Changes to an antibody Fv against a Lentinula TUDOR domain protein

The target is the hypervirulence associated protein TUDOR domain-containing protein from Lentinula, possibly a single domain of it: MADKLSKGQEVSWKWGGGNPSGVIEEIVADGKVEVTSNKGNTTTRIGRGEDDPAVKISRKGNDVVKLAHELNEVKDSE

The starting Fv, heavy chain (HC) then light chain (LC), is: VH: QVQLVQSGAEVKKPGASVKVSCKASGYTFTDYMMNWVRQAPGQGLEWIGVIDPLDGKAWLDQKFKDRVTITVDKSTSTAYMELSSLRSEDTAVYYCARRSFTDKAWDYWGQGTLVTVSS VL: EIVLTQSPATLSLSPGERATLSCRASESLLSDGTNLLNWFQQKPGQPPKLLIHAASTLESGVPSRFSGSGSGTDFTLTISSLEPEDFAVYFCQQLLSDEITFGGGTKVEIK

A model of the two together, with the target as the first chain:
Amino acid sequence: MADKLSKGQEVSWKWGGGNPSGVIEEIVADGKVEVTSNKGNTTTRIGRGEDDPAVKISRKGNDVVKLAHELNEVKDSE
Amino acid sequence: QVQLVQSGAEVKKPGASVKVSCKASGYTFTDYMMNWVRQAPGQGLEWIGVIDPLDGKAWLDQKFKDRVTITVDKSTSTAYMELSSLRSEDTAVYYCARRSFTDKAWDYWGQGTLVTVSS
Amino acid sequence: EIVLTQSPATLSLSPGERATLSCRASESLLSDGTNLLNWFQQKPGQPPKLLIHAASTLESGVPSRFSGSGSGTDFTLTISSLEPEDFAVYFCQQLLSDEITFGGGTKVEIK
Repeated sequence: MADKLSKGQEVSWKWGGGNPSGVIEEIVADGKVEVTSNKGNTTTRIGRGEDDPAVKISRKGNDVVKLAHELNEVKDSE
Repeated sequence: QVQLVQSGAEVKKPGASVKVSCKASGYTFTDYMMNWVRQAPGQGLEWIGVIDPLDGKAWLDQKFKDRVTITVDKSTSTAYMELSSLRSEDTAVYYCARRSFTDKAWDYWGQGTLVTVSS
Repeated sequence: EIVLTQSPATLSLSPGERATLSCRASESLLSDGTNLLNWFQQKPGQPPKLLIHAASTLESGVPSRFSGSGSGTDFTLTISSLEPEDFAVYFCQQLLSDEITFGGGTKVEIK
């Protein structure tokens, strides 16, 4: 759920042949979020309001941008 | 210069196991997913699975879930694929291939490892 | 499982001719504006070589005579004028599903 997402939370997503994970860095309800890969490729998402914000996710140099509806929570045992 | 160098050819009997290695160099090992694919003689390509070297999580094609283990050793930048309970239809060339995280390109492949299973 | 059907199985042509290779997917490969389909070339005794990702994006170092087109379920690899080194097997690959699949290949051979 978009209203349950917070900076620092671990999330995963469908990748196509895997479900990688990373840590939420930024959540933007109204605005553009953009990441650039090590190969120079740019991925952009535009937040669709508070119910489906754009989310920047950190993977130590392979950052990803997704809409909230694409994300799943990763629950750790702590 | 990116390189993926695989271990040498193997000859095995049915029921045995094989473990193929894939040593990566020329890039940051944990920045790319590592796939395993095989190709039987005269046939097409078959995906076995993928591993995320950052956290060691692996995902396998359903066909292989009970017989394959994919692992990494981050200290040596090496990926491994182990296939157990070998059968004659497992005779194939086994490839590792890195996958770009952002554009999903499979831009570098290992040279291939021939595994022959004969009774 | 997403099935990729390549046609023809064999394409017999001469150098200088145009090659048109088809890949048809059992369901749409379009995801968030991107077609998740790659094209590979493979020569005997060699690993596959990536030619095109995202249906139409040519990889660095691949000659401009190669191009990819199509969207959804129907995709085409075109070689505008065949060179001697282009006689090989070509595979398509989908990256949409949880299980990656490849087409059966099209062998481009000298007539």

The site includes a glycine-rich target loop from Lys14 to Pro20, a polar stretch from Ser37 to Asn41, and a patch around Arg59, Asn62 and Val64. Binder residues are marked HC or LC, and unmarked residues belong to the target. Numbering is sequential along each chain and follows no antibody scheme. All structures and outcomes here are computed, not measured.

The first mutant, LC Ser97Asp in CDR-L3, is level with the starting design by the score. Both residues form a backbone-to-backbone hydrogen bond with Gly17, which probably leaves the side chain little to do. The starting design remains the baseline.

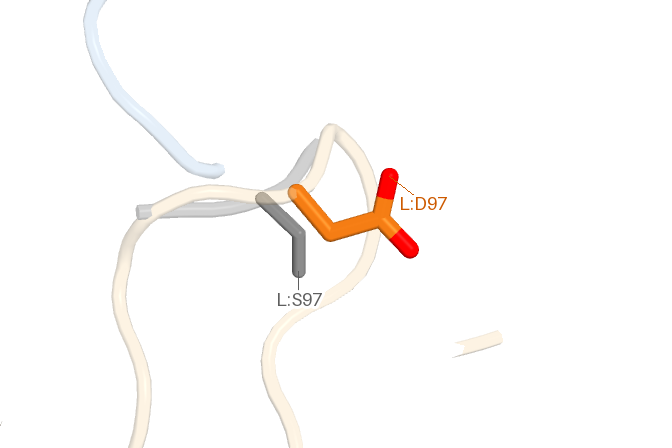
LC Ser97Asp, with the old side chain in gray and the new in orange; target residues, blue in close-ups, are too distant to appear here. Only one of the repeated predictions is pictured each time, with dashes for its possible hydrogen bonds; the text follows the consensus of the predictions, so the two can differ.

LC Ile100Leu, in the same loop, is predicted to bind more tightly. Isoleucine rests against Gly17, while leucine covers Gly16 too. Glycines leave their backbone exposed, and moving the branch one carbon outward may suit that surface. Elsewhere, HC Trp59 meets Pro20 and HC Arg99 loses a hydrogen bond to Trp15. This mutant becomes the baseline.

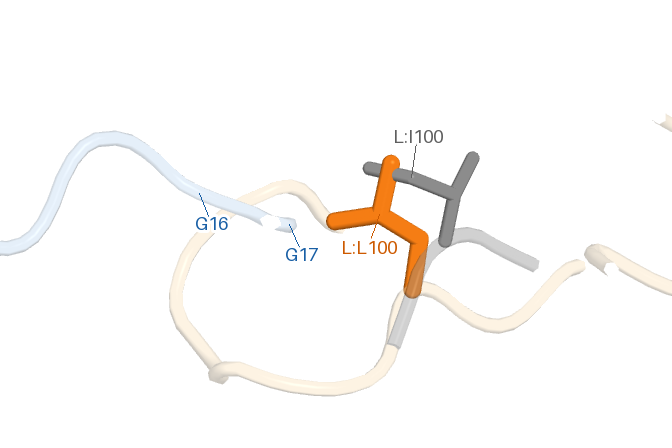
LC Ile100Leu beside target Gly16 and Gly17.

HC Leu54Ile in CDR-H2 leaves predicted binding about the same. The side chain trades contact with Arg59 for contact with Lys60, plausibly an even exchange between two long basic neighbors. Leucine stays.

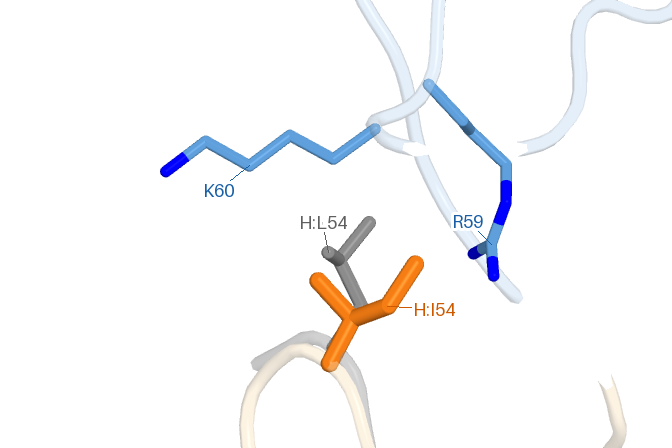
HC Leu54Ile with target Arg59 and Lys60.

With HC Lys104Arg in CDR-H3, the score is essentially unchanged, and the baseline stands. Like lysine, arginine lies against Trp15, hydrogen-bonds to its backbone and places a positive charge near Lys66, so it appears to keep both the benefits and the drawback.

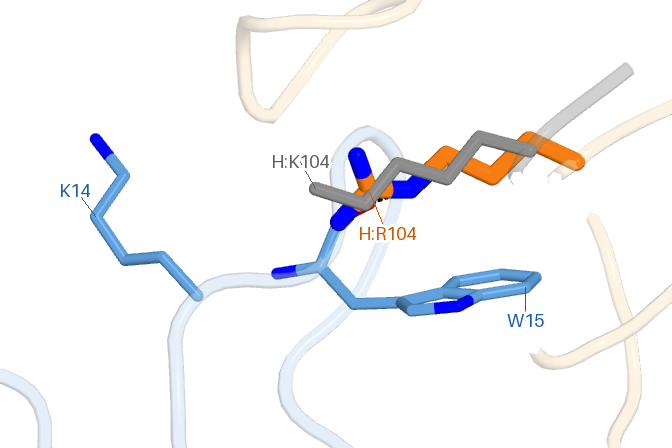
HC Lys104Arg near target Lys14 and Trp15.

HC Lys104Val is neither superior nor inferior by the score and is not kept. Valine has no lasting target contact, and several contacts elsewhere lapse, including that of HC Met33 with Trp15. Removing the charge near Lys66 and gaining a backbone hydrogen bond from HC Ser100 to Trp15 may offset those losses.

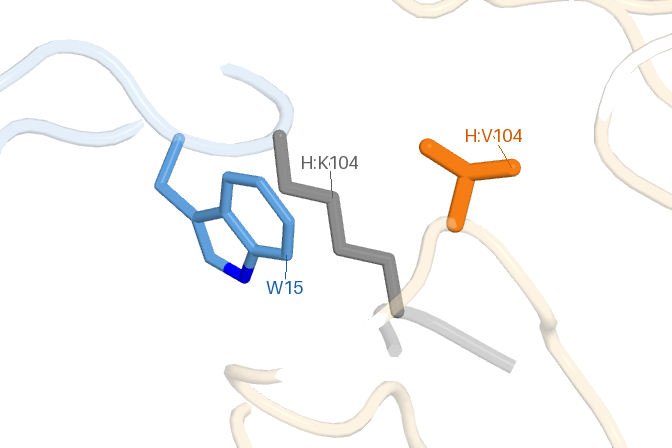
HC Lys104Val and target Trp15.

LC Leu100Pro is predicted to bind more weakly, so leucine is retained. The mutant cannot be placed reliably on the target, leaving its contacts unknown. Proline reaches less far and restricts the backbone, either of which could spoil the fit over Gly16 and Gly17.

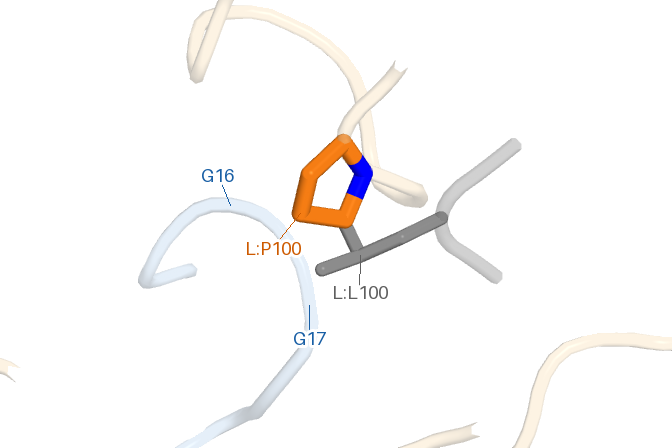
LC Leu100Pro with target Gly16 and Gly17.

The double mutant HC Val50Ile with LC Ser97Phe is far inferior by the score and is dropped. In the baseline, HC Val50 grazes Gly17 and Gly18, and LC Ser97 grazes Gly16 and Gly17. Added bulk might crowd this loop, but there is no dependable model of the complex, and the pair alone cannot show which change is responsible.

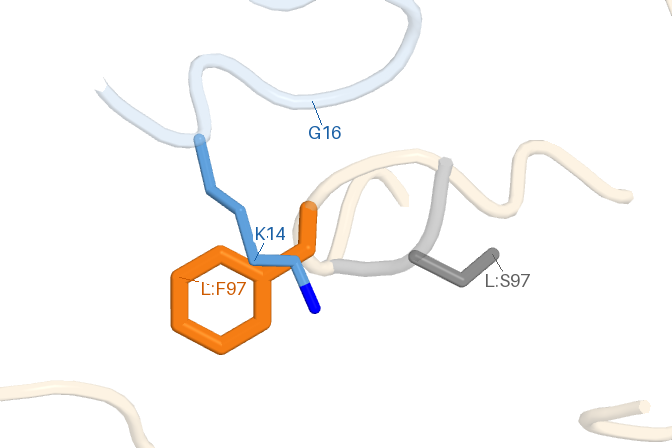
LC Ser97Phe, overlaid on the baseline pose, near target Lys14 and Gly16.

HC Asp107Tyr in CDR-H3 is predicted to bind far more weakly. Aspartate forms a salt bridge with Lys39 that a neutral aromatic ring cannot replace. Losing it is a likely cause, although the mutant's placement is uncertain. Aspartate stays.

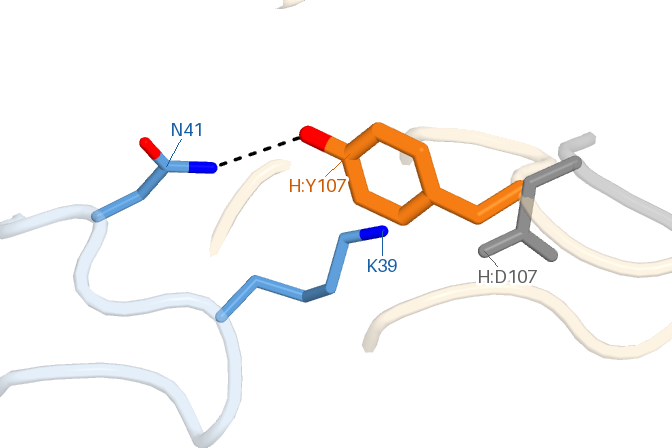
HC Asp107Tyr with target Lys39 and Asn41.

HC Thr102Asp, also in CDR-H3, is superior by the score. Threonine simply sits against Ser37, whereas aspartate keeps that contact and hydrogen-bonds to both Ser37 and Asn41. A carboxylate seems well matched to their hydroxyl and amide donors. HC Lys104 also no longer lies close to Lys66, while HC Trp59 leaves Pro20. The change joins the baseline.

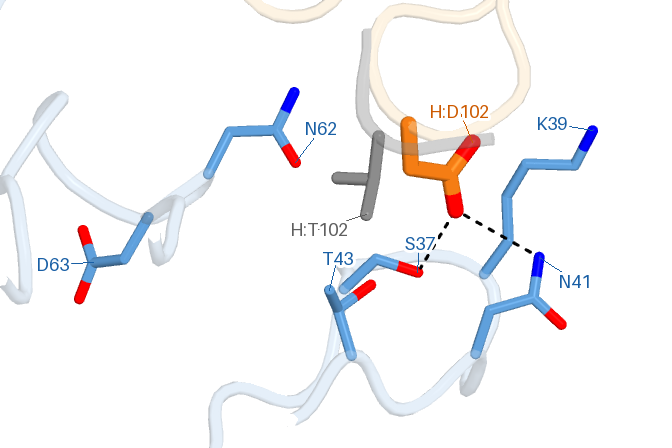
HC Thr102Asp among target Ser37, Lys39, Asn41, Thr43 and Asn62.

Combining HC Arg99Met in CDR-H3 with LC Leu95Tyr in CDR-L3 gives a mutant predicted to bind more weakly. Methionine touches Trp15 and Gly16 but lacks arginine's hydrogen bond to the Gly16 backbone, and tyrosine loses leucine's faint contact with Gly16. HC Met33 and HC Phe101 also lose contacts with the target's tryptophans. Gains elsewhere, including a salt bridge from LC Asp98 to Lys14, apparently do not compensate. Neither change can be singled out, and neither is kept.

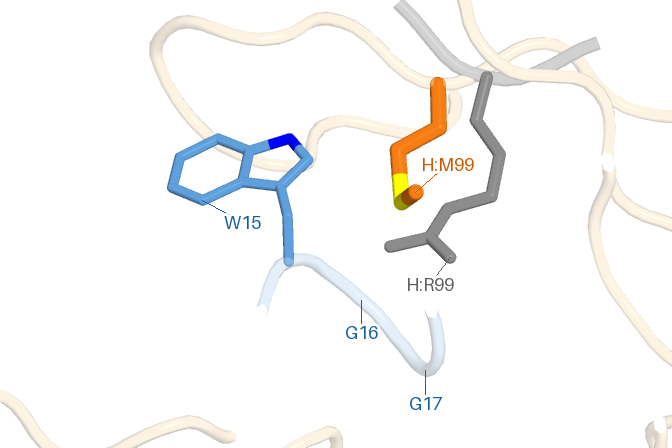
HC Arg99Met beside target Trp15, Gly16 and Gly17.

HC Phe101Ile in CDR-H3 makes little difference to predicted binding. The ring spans Trp13, Trp15, Pro20, Arg59, Asn62 and Val64, of which isoleucine keeps Trp15, Pro20 and Arg59, along with the backbone hydrogen bond to Trp15. Contacts gained between HC Tyr32 and Lys39 and between LC Asp98 and Lys14 may balance the smaller footprint. The baseline is unchanged.

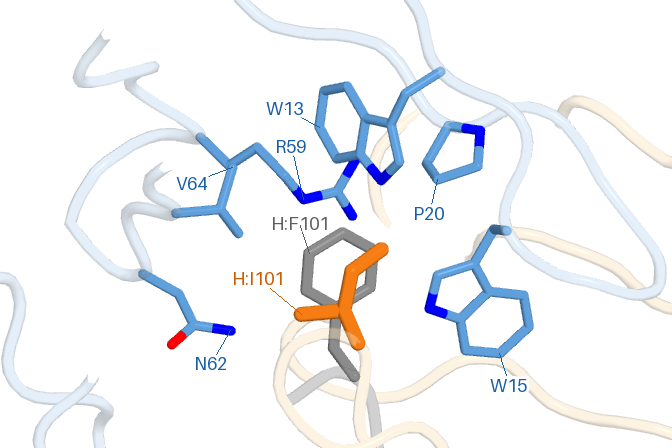
HC Phe101Ile among target Trp13, Trp15, Pro20, Arg59, Asn62 and Val64.

By the score, HC Asp52Tyr in CDR-H2 is far inferior, and it is discarded. It replaces the salt-bridge partner of Arg59 with a bulky neutral ring. No trustworthy pose emerges, so lost charge and crowding both remain possible explanations.

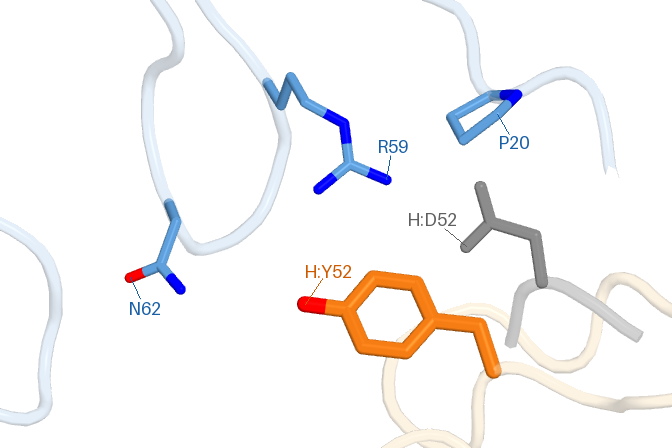
HC Asp52Tyr with target Pro20, Arg59 and Asn62.

HC Val50Ile paired with LC Leu96Ile roughly ties the baseline by the score and is not adopted. HC Ile50 reaches Trp15, the light contact at LC position 96 shifts from Lys14 to Gly16, and LC Ser97 gains a backbone hydrogen bond with Gly17. Tolerance of HC Ile50 here suggests that LC Phe97 was the trouble in the earlier pair, though the backgrounds differ.

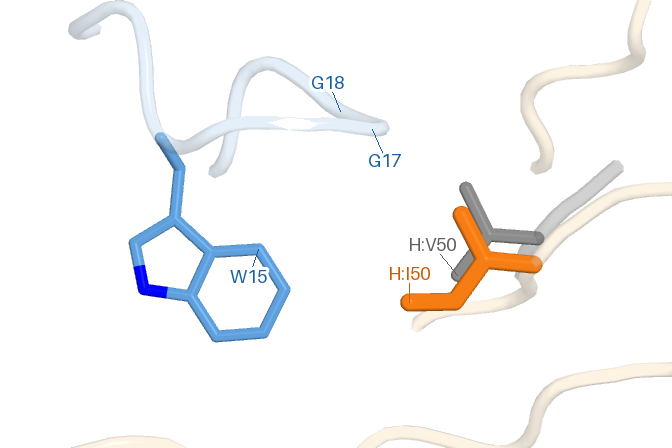
HC Val50Ile near target Trp15, Gly17 and Gly18.

HC Lys104Pro is predicted to bind more tightly and becomes the baseline. Proline gives up lysine's packing and hydrogen bond at Trp15 and makes no persistent contact itself. HC Ser100 gains a backbone hydrogen bond to Trp15 and HC Asp31 settles against Asn38 and Asn62, while other contacts go, including the HC Arg99 bond to Gly16. Valine caused some of the same shifts without benefit, so the contacts do not fully explain the gain. Proline may hold CDR-H3 in a favorable shape.

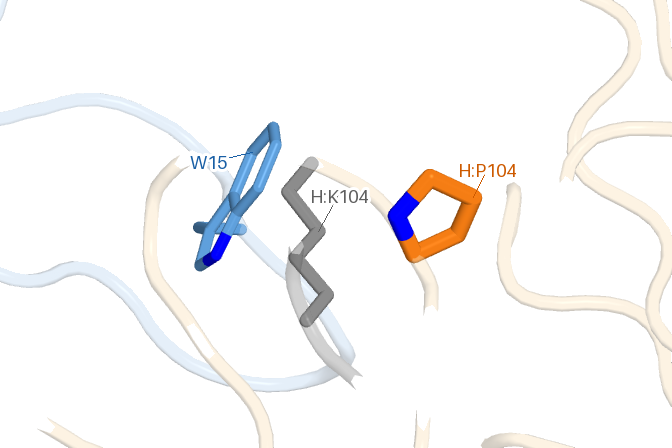
HC Lys104Pro and target Trp15.

Together, HC Arg99Gln and HC Phe101Ile are superior by the score, and both are carried forward. Glutamine only brushes Trp15 and Gly16, where arginine lay against Trp15. Isoleucine keeps Pro20 and Arg59 and exchanges Trp15 for Val64, while HC Asp103 gains a hydrogen bond to Asn41. Less bulk and less positive charge may help the loop fit this basic site. HC Phe101Ile alone was neutral on an earlier baseline, but the glutamine is untested alone, so the credit belongs to the pair.

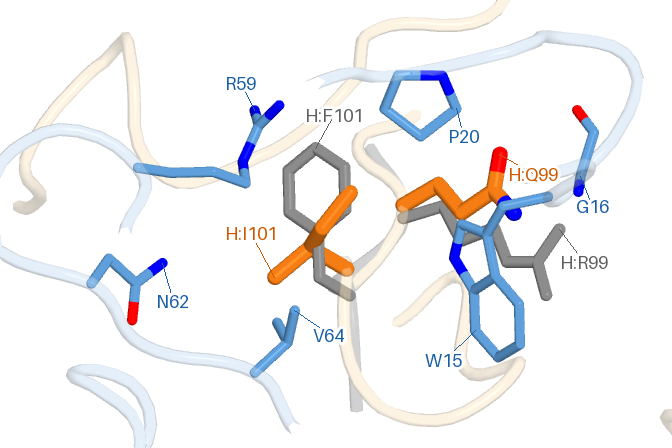
HC Arg99Gln and HC Phe101Ile with target Trp15, Gly16, Pro20, Arg59 and Val64.

HC Asp31Glu in CDR-H1 is predicted to bind far more weakly. Glutamate preserves the hydrogen bond and packing with Asn38 but loses Asn62, and HC Asp102 loses its hold on Asn41. Since the charge is the same, the extra methylene probably disturbs how neighboring loops meet the polar stretch. Aspartate is retained.

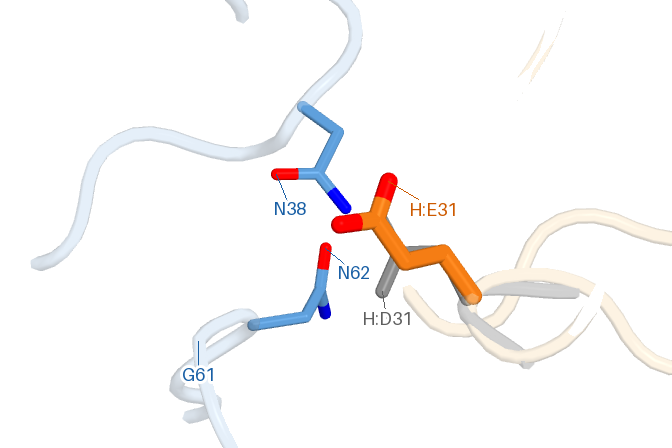
HC Asp31Glu beside target Asn38, Gly61 and Asn62.

The HC Leu54Met mutant is far inferior by the score and is set aside. Leucine now contacts both Arg59 and Lys60, whereas methionine keeps only Arg59. HC Asp31 also stops packing against Asn38, and HC Asp102 parts from Asn41. Given that isoleucine was tolerated earlier, a branched side chain may brace this edge better than a flexible, unbranched one.

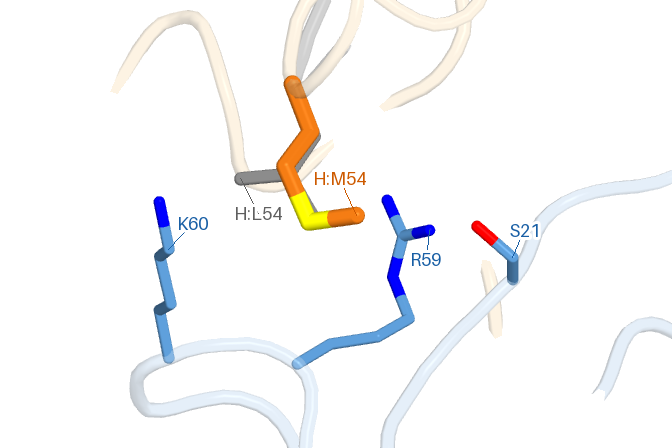
HC Leu54Met with target Ser21, Arg59 and Lys60.

The best design carries LC Ile100Leu with HC Arg99Gln, HC Phe101Ile, HC Thr102Asp and HC Lys104Pro. It is predicted to bind far more tightly than the start, and its interface is modelled with confidence.

Its sequence is: VH: QVQLVQSGAEVKKPGASVKVSCKASGYTFTDYMMNWVRQAPGQGLEWIGVIDPLDGKAWLDQKFKDRVTITVDKSTSTAYMELSSLRSEDTAVYYCARQSIDDPAWDYWGQGTLVTVSS VL: EIVLTQSPATLSLSPGERATLSCRASESLLSDGTNLLNWFQQKPGQPPKLLIHAASTLESGVPSRFSGSGSGTDFTLTISSLEPEDFAVYFCQQLLSDELTFGGGTKVEIK

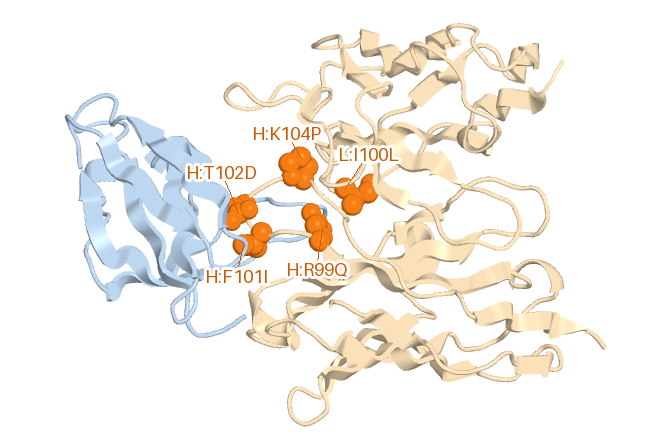
The final complex, with the target in pale blue, the binder in pale orange and side chains that differ from the start as orange spheres.

The predictions favor a binder that brings aspartates to this target's basic and polar groups. HC Asp52 pairs with Arg59, HC Asp103 with Lys39 and LC Asp98 with Lys14, while HC Asp31 hydrogen-bonds to Asn38 and HC Asp102 to Ser37 and Asn41. They also favor nonpolar cover for the glycine-rich loop, from LC Leu100 and HC Trp47, HC Val50 and HC Trp59, and branched hydrophobic side chains near Arg59, at HC positions 54 and 101. Within CDR-H3, they prefer proline at HC 104 and glutamine at HC 99 together with HC Ile101, with the HC Ser100 backbone bonding to Trp15.

The same predictions argue against tyrosine in place of HC Asp52 or HC Asp107, proline at LC 100, the pairing of HC Met99 with LC Tyr95, and probably a large ring at LC 97. Even conservative changes can be costly when they alter reach or shape, as glutamate at HC 31 and methionine at HC 54 suggest.